# A nanobody against a Catalinimonas alkaloidigena response regulator receiver domain

The binder covers a largely hydrophobic helical face, and the loops beside it, on a response regulator receiver domain-containing protein from Catalinimonas alkaloidigena. All structures and binding outcomes here come from computation, and none has been measured.

Target sequence: MKKLRTILIIDDDPIFTEMATMIIKHWQLSEHVISALNGKEGLALLQKYCGADPSSLCPDLILLDINMPVMNGFEFLEEFQHLAFVETPQVIVCTSSQELYDLEKVQKLGVIGNMGKPFKPAKLQEIMEAWEHQHNL

Starting nanobody (VHH): QVQLQESGGGLVQPGGSLRLSCAASGSTSSFYVMGWYRQAPGKQRELVAAIFWDGGPSYADSVKGRFTISRDNAKNTVYLQMNSLKPEDTAVYYCTAEDDYSDDQYWGQGTQVTVSS

Computed backbone of the complex, before any changes:
Amino acid sequence: MKKLRTILIIDDDPIFTEMATMIIKHWQLSEHVISALNGKEGLALLQKYCGADPSSLCPDLILLDINMPVMNGFEFLEEFQHLAFVETPQVIVCTSSQELYDLEKVQKLGVIGNMGKPFKPAKLQEIMEAWEHQHNL
Amino acid sequence: QVQLQESGGGLVQPGGSLRLSCAASGSTSSFYVMGWYRQAPGKQRELVAAIFWDGGPSYADSVKGRFTISRDNAKNTVYLQMNSLKPEDTAVYYCTAEDDYSDDQYWGQGTQVTVSS
Repeated sequence: MKKLRTILIIDDDPIFTEMATMIIKHWQLSEHVISALNGKEGLALLQKYCGADPSSLCPDLILLDINMPVMNGFEFLEEFQHLAFVETPQVIVCTSSQELYDLEKVQKLGVIGNMGKPFKPAKLQEIMEAWEHQHNL
Repeated sequence: QVQLQESGGGLVQPGGSLRLSCAASGSTSSFYVMGWYRQAPGKQRELVAAIFWDGGPSYADSVKGRFTISRDNAKNTVYLQMNSLKPEDTAVYYCTAEDDYSDDQYWGQGTQVTVSS
């Protein structure tokens, strides 16, 4: 996979986010990692960094948890669809294996894949390489 | 099945050292990553250090240069050498492990580290 510019992790669990950040940095999967504790904070970061002249902190990938307080992952995805981007961030749903969610609903909202927790870089690489291949990258 | 057993906690003066150990039992599977979290009273649990299967370590900024993580794969054990201890290092320290074959993160029971002022 191509090295990412910025990964945004939207997840209310700092145990997951801290370890995922260390893994991403250790394997140099992205130049930057930023995080939000819920969908509302995630949207605020996107609006802050992803305007007409995007910052280097505007993510090219979002790792999105579904079950969060304030604004859950489904609610985030619905609002995300209405934002305008110079380059649209790709979304991967990242949630625990014990949680049930509607995969068909998630796919209709334009995510490029899903993966479980804990964060595994080989799974991220697999999803990103398949997506890059399908889009002639 | 996988059980993590921490040891080596205790009471130490500022500037002192402690070595934590965490032995895994119940499986001979290699772990993709092993690490240490800590939780001070009234605070959230935070990541301290991790060591990956390739032997590469990673540290939180607050402990970098003072703590060293290592692993002994023959004993399925991870160590945390804590030097130059400060009162703010006082916490319960929890061992973790994640394997290649499950979506589970395993946890030990915790060991208390107290750095008296």

Numbering is sequential along each chain and follows no antibody scheme. The nanobody's framework meets target Ile15, Glu18, Met19 and Met22. CDR1 and CDR2 lie along the helix from Met19 to Trp27, while CDR3 reaches target Ser97, Pro118 and Lys120. All substitutions are in the binder, each made on the best design so far.

## CDR1 and CDR2 along the helix

The first design is S58H+Y59E. Binder Ser58 rests against target Met22, which Tyr59 only grazes. Compared with the starting design, the pair produces looser predicted binding. His58 keeps the Met22 contact and adds a hydrogen bond to target His26, while Glu59 stays marginal. These contacts do not explain the loss, and either substitution could be responsible.

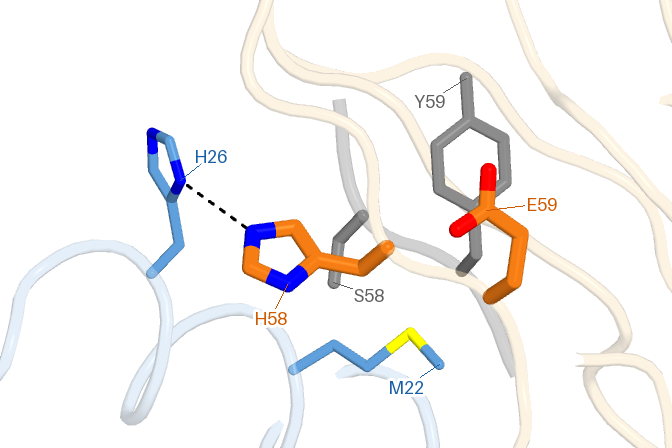
S58H+Y59E near target Met22 and His26, with old side chains in gray, new ones in orange and target residues in blue. These views use one predicted model apiece and draw its polar contacts as dashes; the discussion ignores those that don't recur across predictions.

F52Q replaces the CDR2 ring that lies against target Ile23 and His26. The variant is predicted to bind far less strongly than the starting design. Gln52 makes no consistent contact, and the nanobody docks differently. A flexible polar side chain probably cannot supply the flat, nonpolar surface that holds this pose.

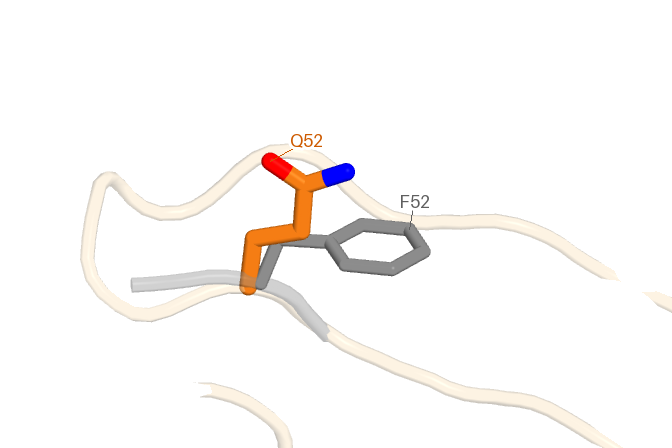
F52Q, with the old binder superimposed on the new pose and no target residue near enough to draw.

F52W puts a larger aromatic in place of the same ring, beside target Ile23 and His26. Modelling suggests much poorer binding. No reliable pose emerges, so there are no new contacts to interpret. Aromaticity alone appears insufficient, and the indole may be too large for the space.

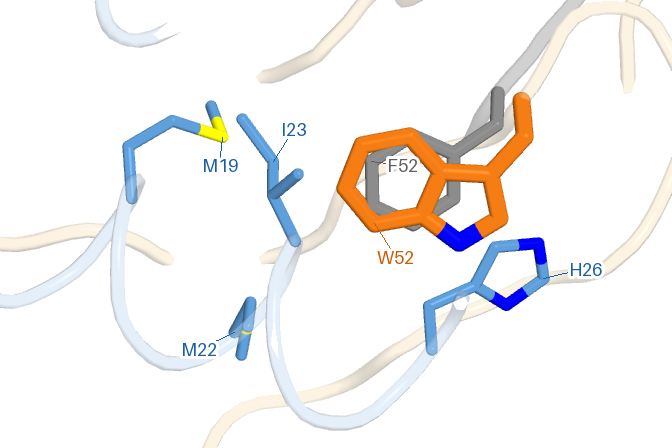
F52W with target Met19, Met22, Ile23 and His26.

Y32N+P57H changes CDR1 Tyr32, which brushes target Ile23 and Pro121, and CDR2 Pro57, which has no lasting contact. Predicted affinity falls sharply. Neither new residue engages the target. Losing the tyrosine ring or the proline's backbone restraint could unsettle the loops, but the two effects cannot be separated.

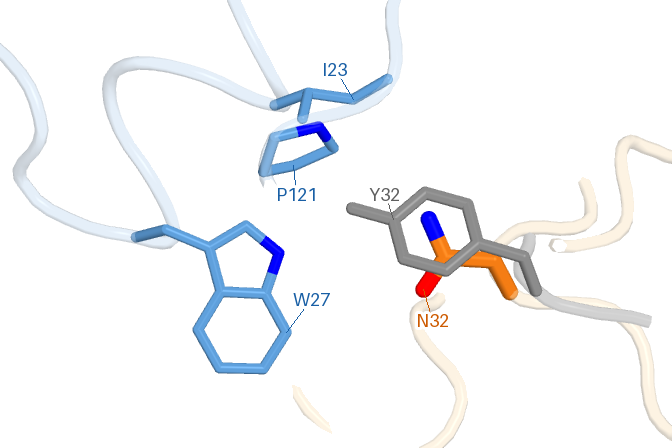
Y32N with target Ile23, Trp27 and Pro121.

Y59L alters a residue that only skims target Met22. It produces predicted binding about equal to that of the starting design. Leu59 is just as peripheral, which probably explains why the exchange matters little.

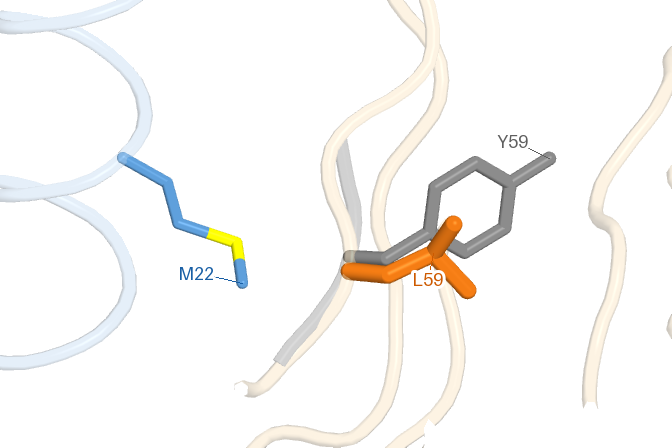
Y59L beside target Met22.

S58G removes the small side chain resting on target Met22. This variant is predicted to bind more strongly and becomes the best design so far. Gly58 hardly reaches Met22, but binder Phe52 now lies against it. Removing the serine plausibly lets the ring settle onto the methionine, a better partner for a nonpolar ring than for a hydroxyl.

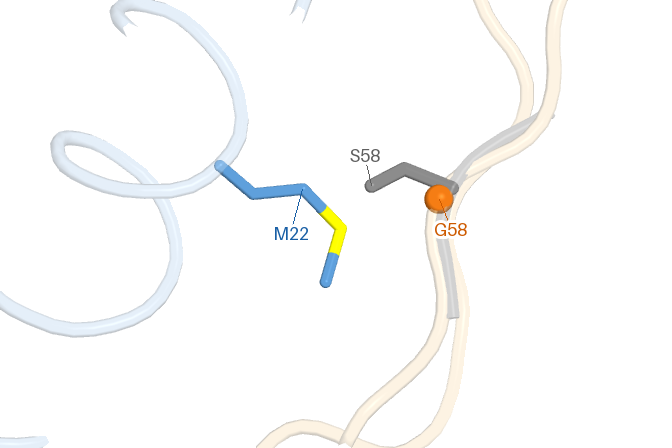
S58G beside target Met22.

Y32F+F52L is made on the S58G design. There, binder Tyr32 hydrogen-bonds to target Trp27 and contacts Pro121, while Phe52 spans target Met22, Ile23 and His26. Modelling suggests far poorer binding, and the complex has no dependable pose. The pair removes both a hydrogen-bonding hydroxyl and a flat ring. The earlier results at position 52 make F52L a suspect, though Y32F may contribute.

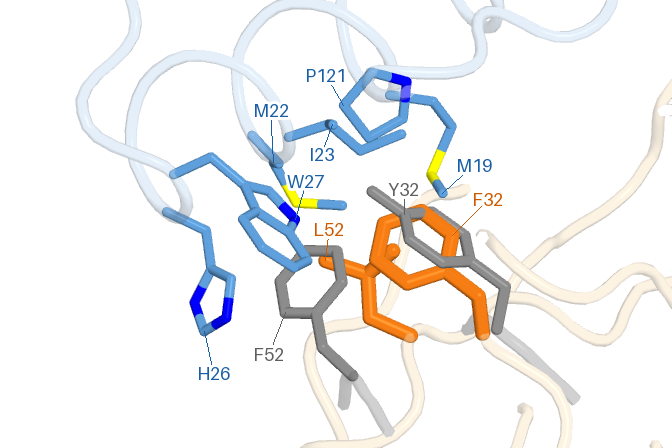
Y32F+F52L with target Met19, Met22, Ile23, His26, Trp27 and Pro121.

G56V adds a branched side chain where CDR2 lightly touches target His26. Predicted affinity falls relative to the S58G design. Val56 sits against His26, but binder Asp54 loses its contact with target Trp27. The turn may need glycine's small size or backbone freedom.

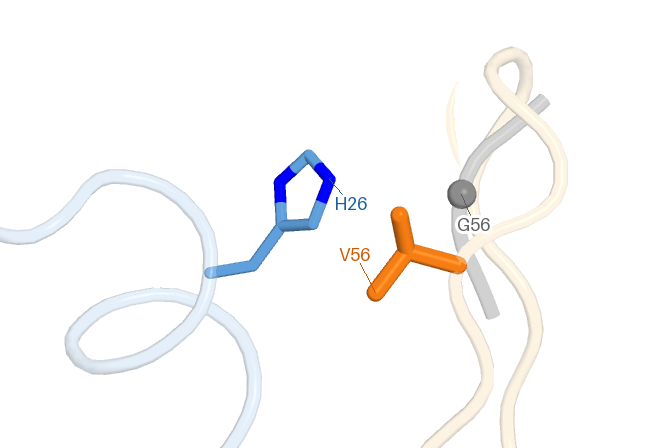
G56V beside target His26.

## CDR3 and the loop around target Pro118

D104G removes an acidic side chain that only brushes target Pro118. It produces roughly equivalent predicted binding and is not carried forward. Gly104 has no regular contact, suggesting that the aspartate contributes little.

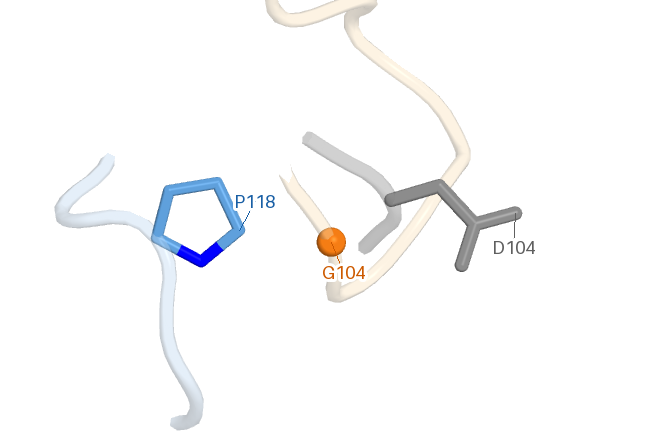
D104G near target Pro118.

E98L+D99S replaces two more acidic residues: Glu98 lies against target Pro118, and Asp99 grazes target Lys120. The variant is predicted to bind more strongly than the S58G design and becomes the best design so far, so both substitutions are kept.

Leu98 bridges target Met19 and Pro118, while Ser99 remains peripheral. Binder Val33 gains target Ile23, and Phe52 gains target Trp27 as Asp54 loses it. Leucine probably suits the nonpolar space between helix and loop better than a carboxylate does, although neither substitution is tested alone.

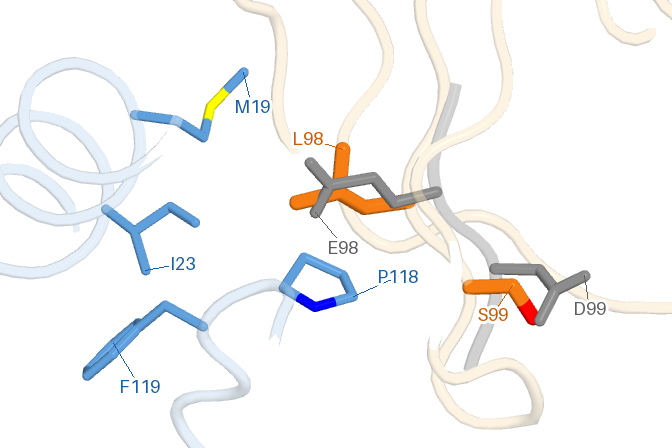
E98L+D99S with target Met19, Ile23, Pro118 and Phe119.

G58N+D103Y changes both CDR2 and CDR3. Gly58 is only just in reach of target Met22, while Asp103 contacts target Ser97 and forms a salt bridge with Lys120. Modelling suggests much poorer binding than for the best design so far. Asn58 lies against Met22, and binder Phe52 loses that contact. Tyr103 merely skims target Lys117, Pro118 and Lys120. Both crowding at position 58 and loss of the charge pair are plausible causes.

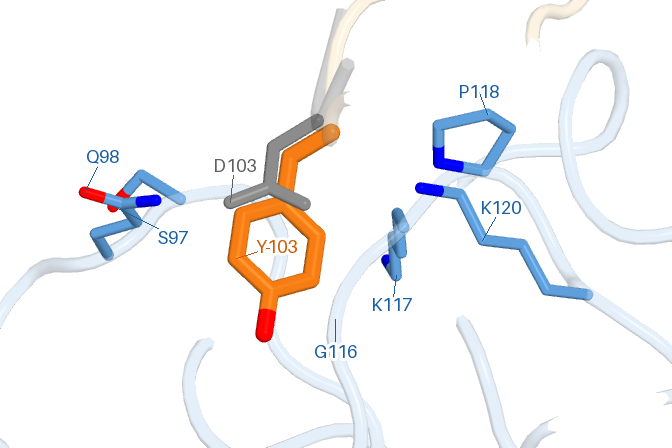
D103Y with target Ser97, Gln98, Gly116, Lys117, Pro118 and Lys120.

## Across the helix and the neighbouring loops

F52Y+D104G adds a hydroxyl to the ring covering target Met22, Ile23, His26 and Trp27, and removes the aspartate that brushes target Lys117 and Pro118. Predicted affinity falls steeply. Tyr52 keeps the other helix contacts but meets Met22 through a backbone hydrogen bond instead of nonpolar contact. Gly104 stays marginal, and binder Asp103 loses target Ser97. Since D104G alone is neutral in an earlier design, F52Y is the likelier cause, perhaps because the snug site has little room for a hydroxyl.

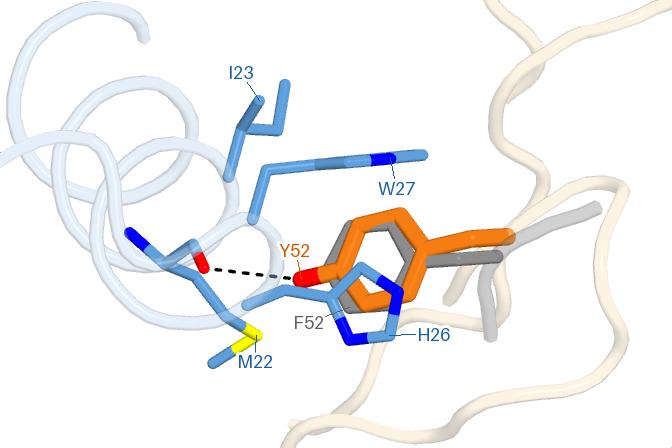
F52Y with target Met22, Ile23, His26 and Trp27.

Y32R+L98M replaces two residues facing the target's loop. Tyr32 now hydrogen-bonds to the backbone of target Phe119 and lies against Lys120 and Pro121, while Leu98 spans target Met19 and Pro118. The pair produces looser predicted binding than the best design so far. Arg32 finds no stable partner, and Met98 keeps only Pro118. Binder Val33 loses target Ile23, Asp100 its backbone hydrogen bond to Lys120, and Asp103 its contact with Ser97. Arginine may be unwelcome beside a lysine, and methionine may fill the gap less well than leucine.

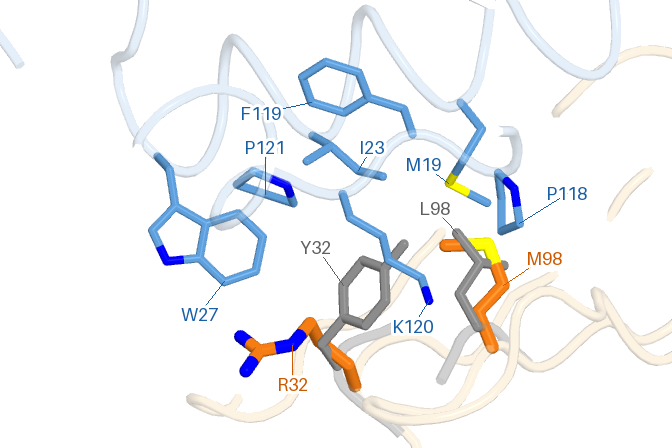
Y32R+L98M with target Met19, Ile23, Trp27, Pro118, Phe119, Lys120 and Pro121.

V33T+G56P changes Val33, which sits on target Met19 and Ile23, and Gly56, at the edge of target His26. The variant is predicted to bind far less strongly than the best design so far. Thr33 retains only Met19, while Pro56 meets target His26 and Trp27. Binder Tyr32 loses target Pro121, and the hydrogen bonds from Asp54 to His26 and from Asp100 to Lys120 disappear. A hydroxyl on the nonpolar patch, a stiffened turn, or both could be responsible.

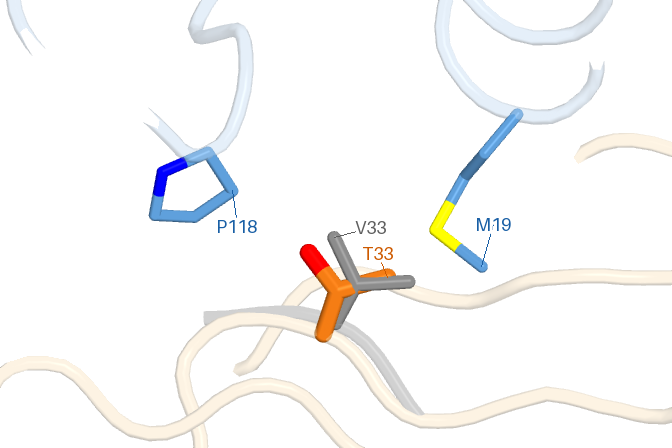
V33T with target Met19 and Pro118, the old binder superimposed on the new pose.

V33L+D100S enlarges the valine on target Met19 and Ile23 and replaces Asp100, which makes a backbone hydrogen bond to target Lys120. Modelling suggests far poorer binding. Leu33 keeps both contacts, and Ser100 only grazes Lys120. Binder Ser99 picks up a backbone hydrogen bond to that lysine, and Tyr32 gains target Ile23. However, Ala50 loses target Met19, Phe52 loses Trp27, and the Asp103 salt bridge breaks. Extra bulk may displace neighbouring residues, or the lost charge may weaken the hold on Lys120.

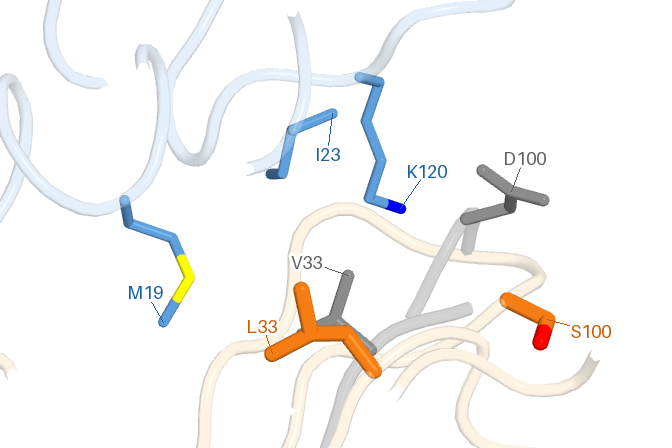
V33L+D100S with target Met19, Ile23 and Lys120.

## The whole interface

The best design overall is S58G+E98L+D99S. It is predicted to bind far better than the starting nanobody, and its interface is modelled with confidence.

Final sequence: QVQLQESGGGLVQPGGSLRLSCAASGSTSSFYVMGWYRQAPGKQRELVAAIFWDGGPGYADSVKGRFTISRDNAKNTVYLQMNSLKPEDTAVYYCTALSDYSDDQYWGQGTQVTVSS

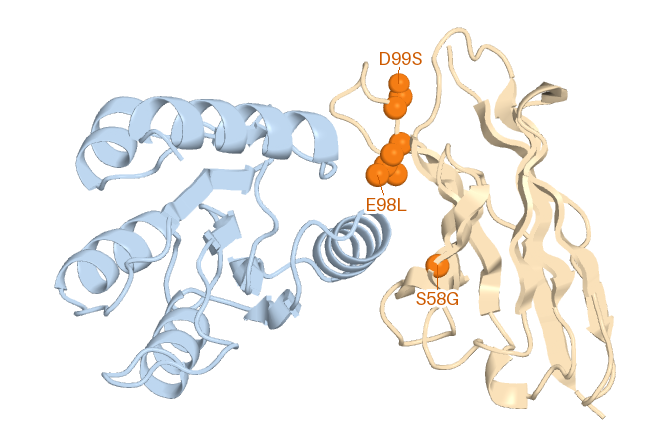
The final complex, with the target in pale blue, the binder in pale orange and side chains that differ from the start as orange spheres.

The predictions favor closely fitted nonpolar side chains on the target's helix. Binder Phe52 covers Met22, Ile23, His26 and Trp27, with Gly58 leaving it room and Asp54 hydrogen-bonding to His26. Binder Val33 and Ala50 meet target Met19, and Leu98 links that methionine to Pro118. Framework Tyr37, Arg45, Leu47 and Trp107 cover the end of the helix around target Ile15 and Glu18, though none is varied here.

At the target's loop, the favored arrangement keeps binder Tyr32 against Phe119, Lys120 and Pro121. Target Lys120 is held by backbone hydrogen bonds with Asp100 and Ser102 and a salt bridge with Asp103. The evidence for Tyr32, Val33, Asp100 and Asp103 comes only from paired substitutions.

Peripheral positions 59 and 104 tolerate leucine and glycine, respectively. The predictions argue against replacing Phe52, adding side chains at 56 or 58, or removing the acidic residues at 100 and 103. They also discourage adding a contact or hydrogen bond at the expense of the fit around it.